# Reading an antibody interface with a Rieske protein

The target is a Rieske (2Fe-2S) protein from Actinomycetota: MRVSIGSLDDVPADHCVAVADGAAVAVRVDDGVVAFPNRCLHVGGALAGGRVWDGGLTCPNHFWRYRLSDGSHLGGSGSLPSYPTEVTATGEVYVELPDPQRQLSMRERLLAHAREWERGGRG

The starting binder is an antibody Fv with a heavy and a light chain: VH: EVQLVQSGAEVKKPGESLKISCKGSGYDYLFLHIGWVRQMPGKGLEWMGIIALNNSDARYSPSFQGQVTISADKSISTAYLQWSSLKASDTAMYYCARFDFRLRAFTFWGQGTLVTVSS VL: DIVMTQSPDSLAVSLGERATINCKSSQSVFYEKMNQNLLAWYQQKPGQPPKLLIYWASNLFSGVPDRFSGSGSGTDFTLTISSLQAEDVAVYYCQQGLQLPYTFGQGTKVEIK

The site has three parts: a short helix at target Leu8, Asp9 and Asp10, a stretch from target Arg28 to Val33 that includes Asp30 and Asp31, and a strand and turn from target Thr85 to Gly91. Antibody residues are marked heavy or light and numbered sequentially along each chain, without an antibody numbering scheme.

All structures are predicted, and each outcome comes from comparing computed interfaces, with nothing measured. Every step starts from the working design, the best one so far.

## The light-chain edge and the heavy-chain loops

What does light p.Asn59Thr do in CDR-L2?

Result: It is predicted to be tolerated, ranking about level with the start, and is not kept. Neither asparagine nor threonine holds a lasting contact with the target, which probably explains the indifference.

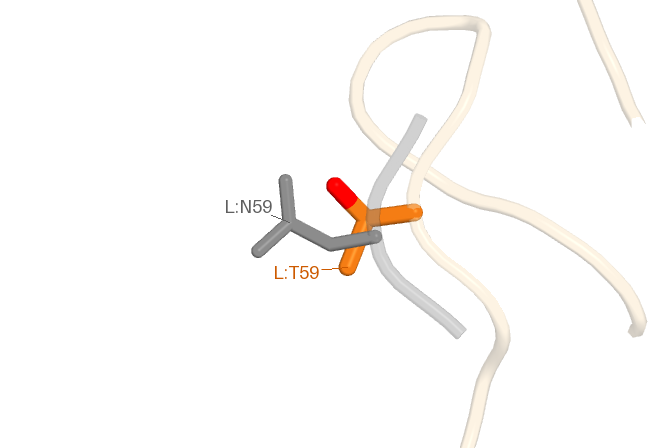
Light p.Asn59Thr, with the old side chain gray and the new one orange; target residues, blue in close-ups, are too distant to appear here. Only one of the repeated predictions is pictured each time, with dashes for its possible hydrogen bonds; some don't hold up in repeat predictions, and the text doesn't count them.

How do heavy p.Phe31Ile and heavy p.Asp57Ile fare together?

Result: The pair ranks far worse and is dropped. Heavy Phe31 lies against target Asp31 and Gly32, whereas isoleucine only grazes Asp31. Heavy Asp57 rests on target Thr88 and Ala89 and hydrogen-bonds to the Ala89 backbone, which an isoleucine side chain cannot do. Heavy Phe101 also loses its backbone bond to target Asp31. Either replacement could be responsible.

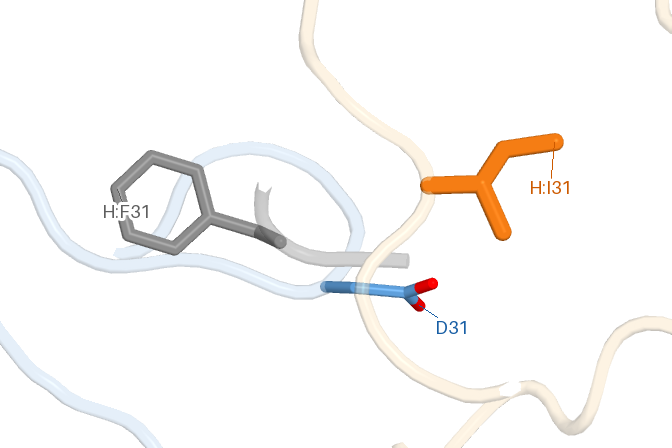
Heavy p.Phe31Ile beside target Asp31, with the old binder laid onto the new pose.

What about heavy p.Asp57Glu, in CDR-H2?

Result: Predicted affinity decreases, so aspartate stays. Glutamate keeps the charge but loses the backbone bond to target Ala89 and the packing against Thr88. Its extra methylene probably carries the carboxylate out of position.

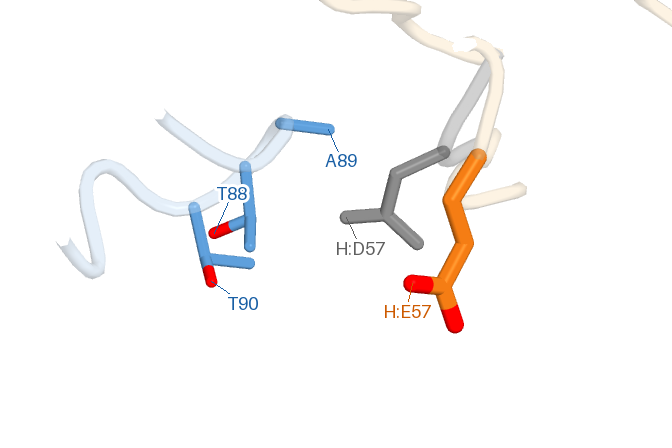
Heavy p.Asp57Glu beside target Thr88, Ala89 and Thr90.

What follows from heavy p.Asp100Gln, in CDR-H3?

Result: Predicted affinity increases, and the replacement joins the working design. Heavy Asp100 holds a negative charge close to target Asp31. Neutral glutamine hardly contacts that residue, so the gain likely comes from relieving repulsion.

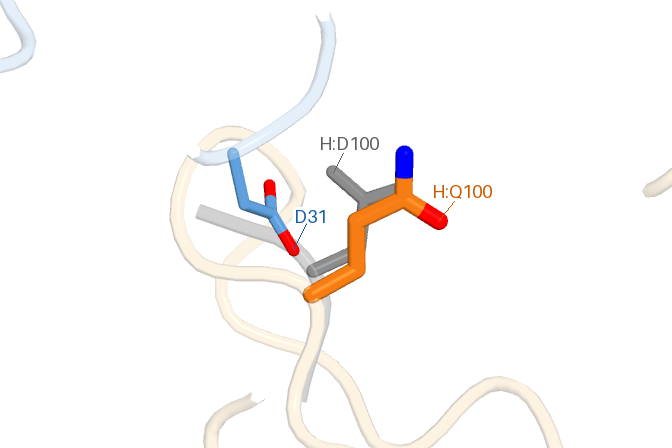
Heavy p.Asp100Gln beside target Asp31.

Does heavy p.Asp28Tyr, in CDR-H1, change the ranking?

Result: The ranking is about the same, and the working design stands. Neither side chain engages the target consistently. Removing an acid apparently does little at a position outside the contact surface.

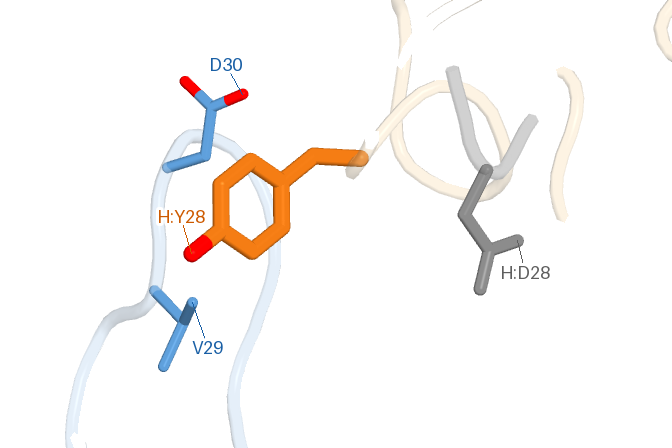
Heavy p.Asp28Tyr with target Val29 and Asp30.

What happens with heavy p.Asp57Trp plus heavy p.Arg102Ile?

Result: The combination is predicted to be severely damaging and is set aside. Heavy Ile102 removes a positive charge near target Arg28 and packs against Leu8 and Arg28. Heavy Trp57 reaches target Arg2, Thr88 and Tyr94 but gives up the Ala89 backbone bond. Heavy Asn54 and Asn55 also lose their bonds to target Val87 and Glu86. These polar losses plausibly outweigh the new contacts, though neither replacement is tested alone.

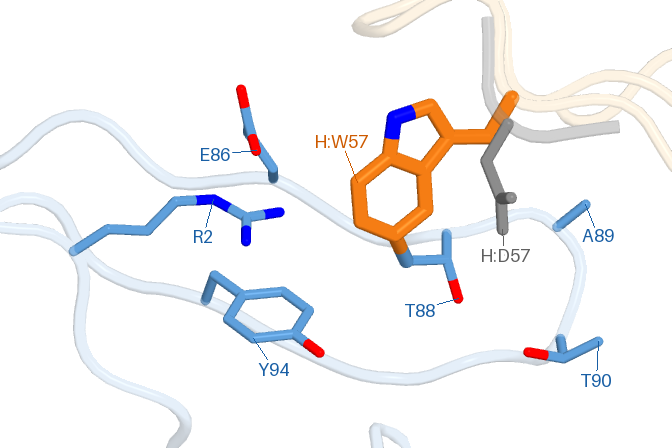
Heavy p.Asp57Trp among target Arg2, Thr88, Ala89 and Tyr94.

## Around target Val87 and Asp9

Where do heavy p.Asn54Tyr and light p.Tyr31Phe leave the design?

Result: It ranks much worse, and neither is kept. Heavy Tyr54 leans on target Glu86 instead of bonding to the Val87 backbone, and heavy Asn55 loses its bond to Glu86. Light Phe31 still meets target Asp9 but lacks the hydroxyl that bonded to it. Both changes remove hydrogen bonds, so the cost may be shared.

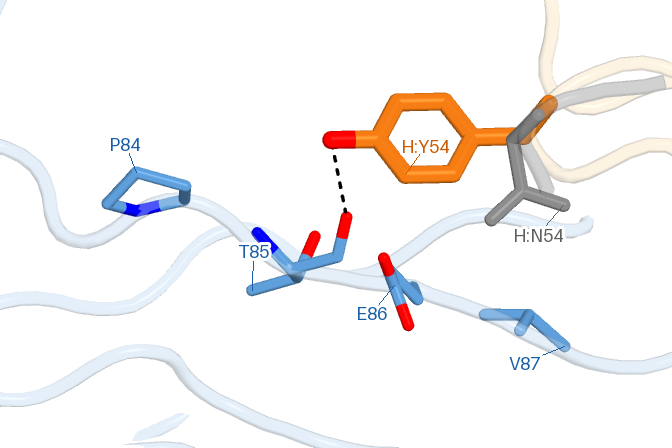
Heavy p.Asn54Tyr along target Pro84, Thr85, Glu86 and Val87.

How does light p.Tyr31Lys, in CDR-L1, compare?

Result: Predicted affinity is essentially unchanged, and tyrosine stays. Lysine only brushes target Asp9, giving up the tyrosine's packing and hydrogen bond. Those contacts may be dispensable, or a positive charge near the acidic helix may compensate.

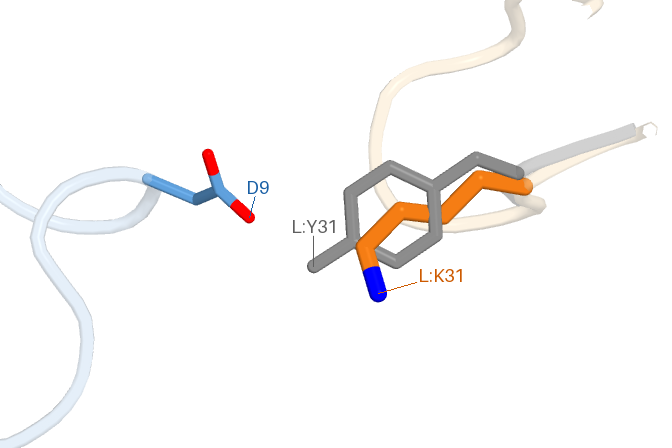
Light p.Tyr31Lys beside target Asp9.

What comes of heavy p.Ala52Pro with heavy p.Arg104Leu?

Result: Predicted affinity decreases sharply, and the pair is discarded. Leucine cannot keep the salt bridge from heavy Arg104 to target Asp9. Proline touches target Ala89 as well as Thr88, but nearby contacts shift, with heavy Asn55 taking over the Val87 backbone bond from heavy Asn54. The lost charge pair and the rearranged loop contacts are both plausible causes.

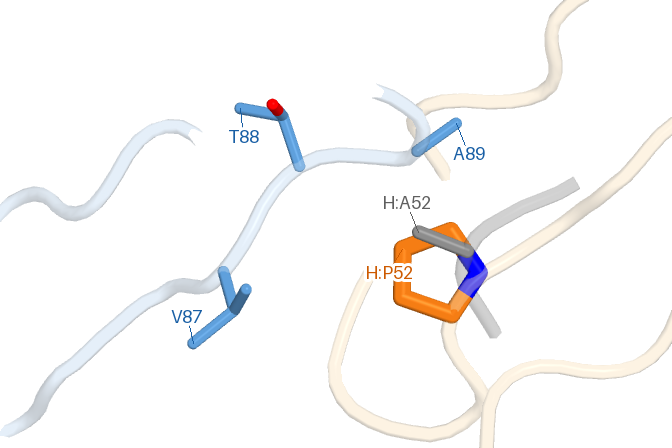
Heavy p.Ala52Pro beside target Val87, Thr88 and Ala89.

And heavy p.Ala52Ile with heavy p.Arg104Thr?

Result: This pair also ranks far worse and is left behind. The prediction yields no reliable placement, so new contacts cannot be read. Isoleucine might crowd the spot where alanine meets target Thr88, and threonine has no charge to offer target Asp9.

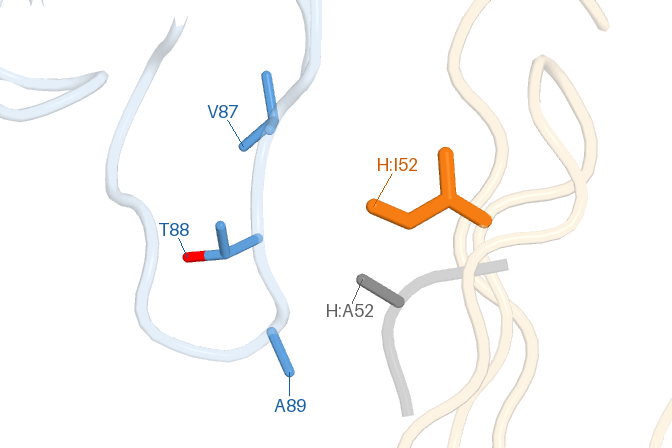
Heavy p.Ala52Ile with target Val87, Thr88 and Ala89.

## Between the target's turn and helix

What is the effect of heavy p.Ile50Tyr and heavy p.Phe101Leu?

Result: Together they are predicted to be highly damaging, and the working design is unchanged. Again the complex is too uncertain to interpret. Beforehand, heavy Ile50 just reaches target Ala89, while heavy Phe101 nestles against target Leu8, Thr90 and Gly91. Added bulk at the first position or a missing ring at the second could spoil the fit.

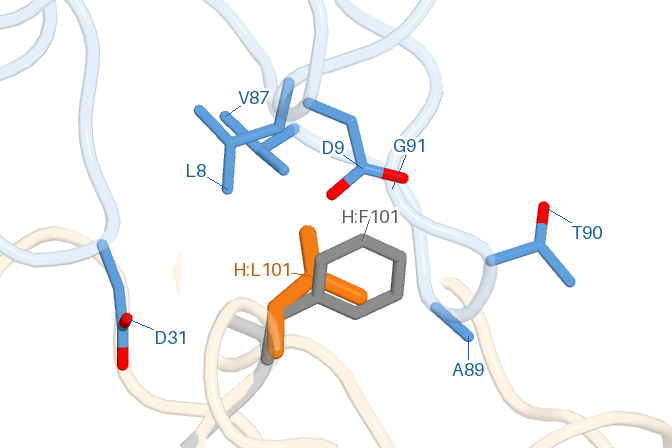
Heavy p.Phe101Leu, laid onto the earlier design's pose, near target Leu8, Asp31, Thr90 and Gly91.

How does the design respond to heavy p.Asp57Met and light p.Lys33Arg?

Result: It ranks far worse, so both are dropped. Light Arg33 preserves the salt bridge to target Asp10 and adds a hydrogen bond to target Ser7. Heavy Met57 scarcely meets target Ala89 and loses the backbone bond. Methionine is the likelier cause, since every replacement tried for heavy Asp57 loses that bond and appears in a lower-ranking design.

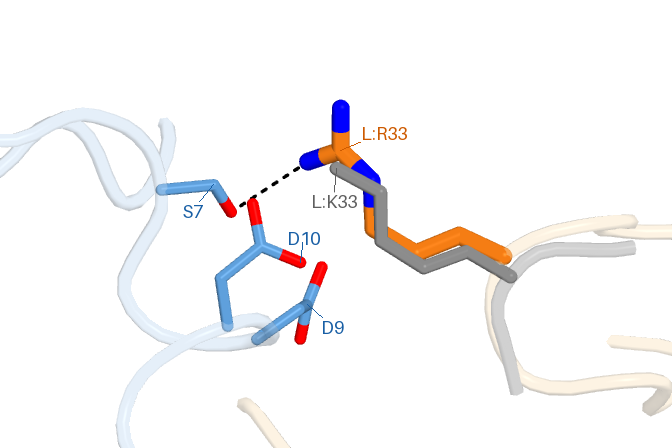
Light p.Lys33Arg beside target Ser7, Asp9 and Asp10.

What do heavy p.Ala52Met and heavy p.Phe101Thr bring?

Result: They bring a large decrease in predicted affinity and are not adopted. Heavy Thr101 hydrogen-bonds to target Asp31 and still touches Leu8, but no longer covers Thr90 and Gly91. Heavy Met52 adds contact with target Val87, while heavy His33 and Asn54 lose their bonds to the target backbone at Thr88 and Val87, respectively. New bonds from heavy His33 to target Asp31 and Val87 apparently do not compensate.

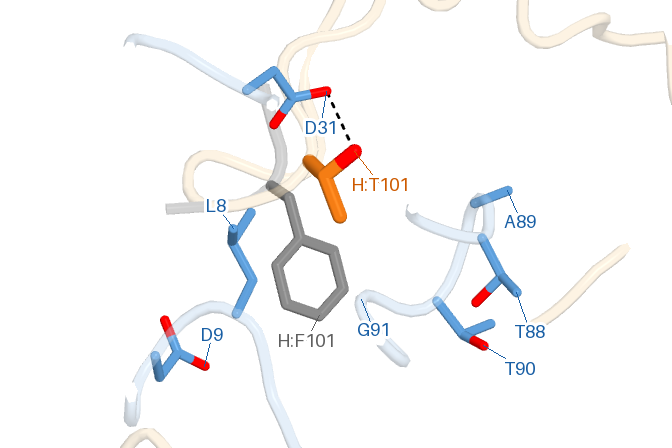
Heavy p.Phe101Thr among target Leu8, Asp31, Thr90 and Gly91.

## CDR-L1 at the helix, CDR-H2 at the strand

What happens when light p.Met34Phe accompanies light p.Asn59Thr?

Result: The pair is predicted to be advantageous, and both enter the working design. Light Phe34 packs against target Asp9, which methionine only skimmed, and light Lys33 regains contact with that residue. Light Thr59 still has no regular partner and was neutral alone, so the phenylalanine probably supplies the gain, perhaps by offering a broader, more rigid surface.

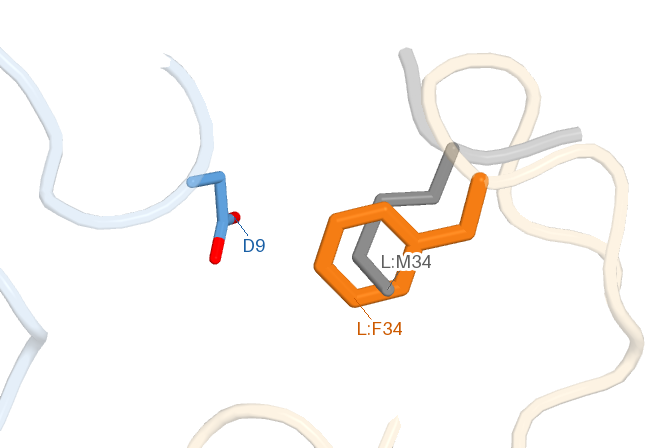
Light p.Met34Phe beside target Asp9.

How do heavy p.Asn54Lys and heavy p.Gln100Asp rank?

Result: They rank much worse and are not carried forward. Heavy Lys54 bonds to the backbone of target Thr85 instead of Val87, and heavy Asn55 loses its bond to target Glu86. Heavy Asp100 restores the negative charge beside target Asp31. Undoing that earlier gain likely accounts for part of the fall.

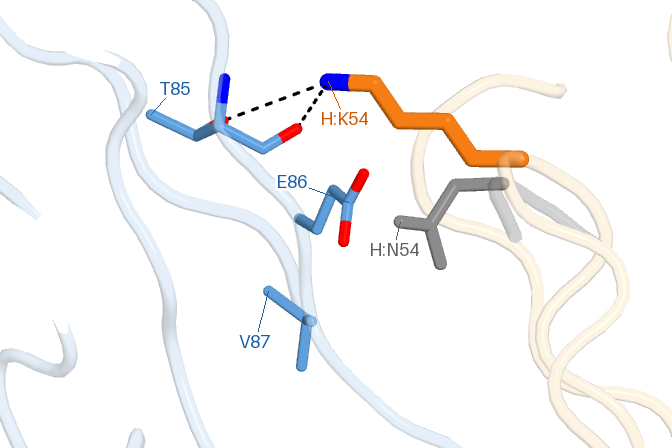
Heavy p.Asn54Lys along target Thr85, Glu86 and Val87.

What does heavy p.Asn54Tyr do alone?

Result: Predicted affinity decreases, and asparagine stays. Tyrosine loses the bond to the target Val87 backbone and makes only glancing contact with Thr85. The short amide seems better matched to this strand than either tyrosine or lysine.

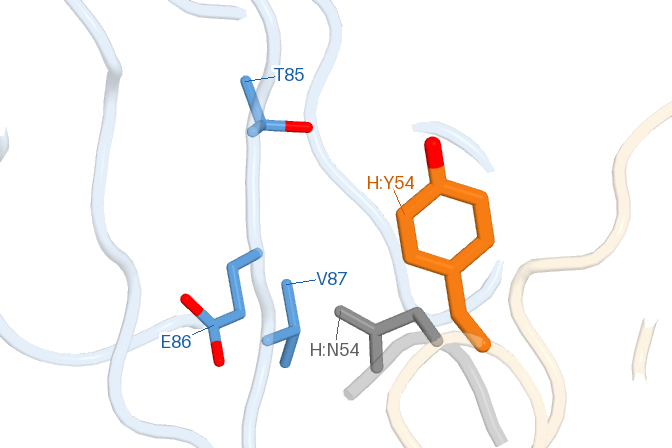
Heavy p.Asn54Tyr beside target Thr85, Glu86 and Val87.

## The whole interface

The best design overall carries heavy p.Asp100Gln, light p.Met34Phe and light p.Asn59Thr. It ranks better than the start, and its interface is predicted with confidence.

Its sequence is: VH: EVQLVQSGAEVKKPGESLKISCKGSGYDYLFLHIGWVRQMPGKGLEWMGIIALNNSDARYSPSFQGQVTISADKSISTAYLQWSSLKASDTAMYYCARFQFRLRAFTFWGQGTLVTVSS VL: DIVMTQSPDSLAVSLGERATINCKSSQSVFYEKFNQNLLAWYQQKPGQPPKLLIYWASTLFSGVPDRFSGSGSGTDFTLTISSLQAEDVAVYYCQQGLQLPYTFGQGTKVEIK

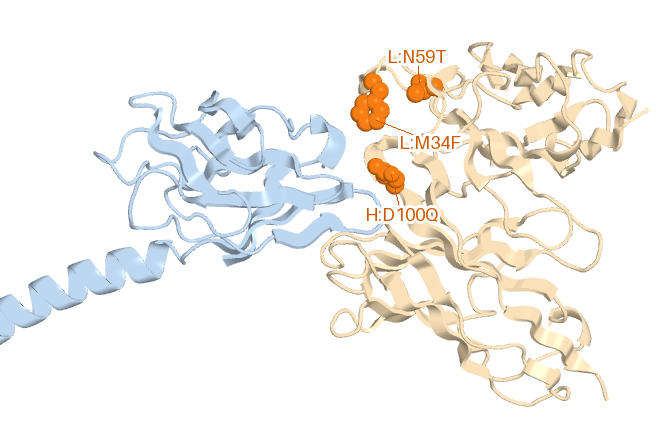
The final complex, with the target pale blue, the binder pale orange and the side chains that differ from the start as orange spheres.

Along the target's strand and turn, the predictions favor short polar side chains that bond to backbone: heavy Asn54 to target Val87 and heavy Asp57 to target Ala89, each supported by a single replacement. Heavy His33 and Asn55 extend this network to target Thr88 and Glu86. A small heavy Ala52 and an aromatic heavy Phe101 also appear preferred, although that evidence comes only from paired replacements.

Around the target's acids, the favored design pairs heavy Arg98 with target Asp30 and Asp31, heavy Arg104 with target Asp9, and light Lys33 with target Asp10. The predictions prefer neutral glutamine at heavy position 100 and, most likely, an aromatic ring at light position 34. Light position 31 accepts tyrosine or lysine, and the changes tried at heavy 28 and light 59 matter little.

The predictions argue against placing an acid beside target Asp31, and against trading the backbone hydrogen bonds of CDR-H2 for longer or more hydrophobic side chains, even when these add contacts.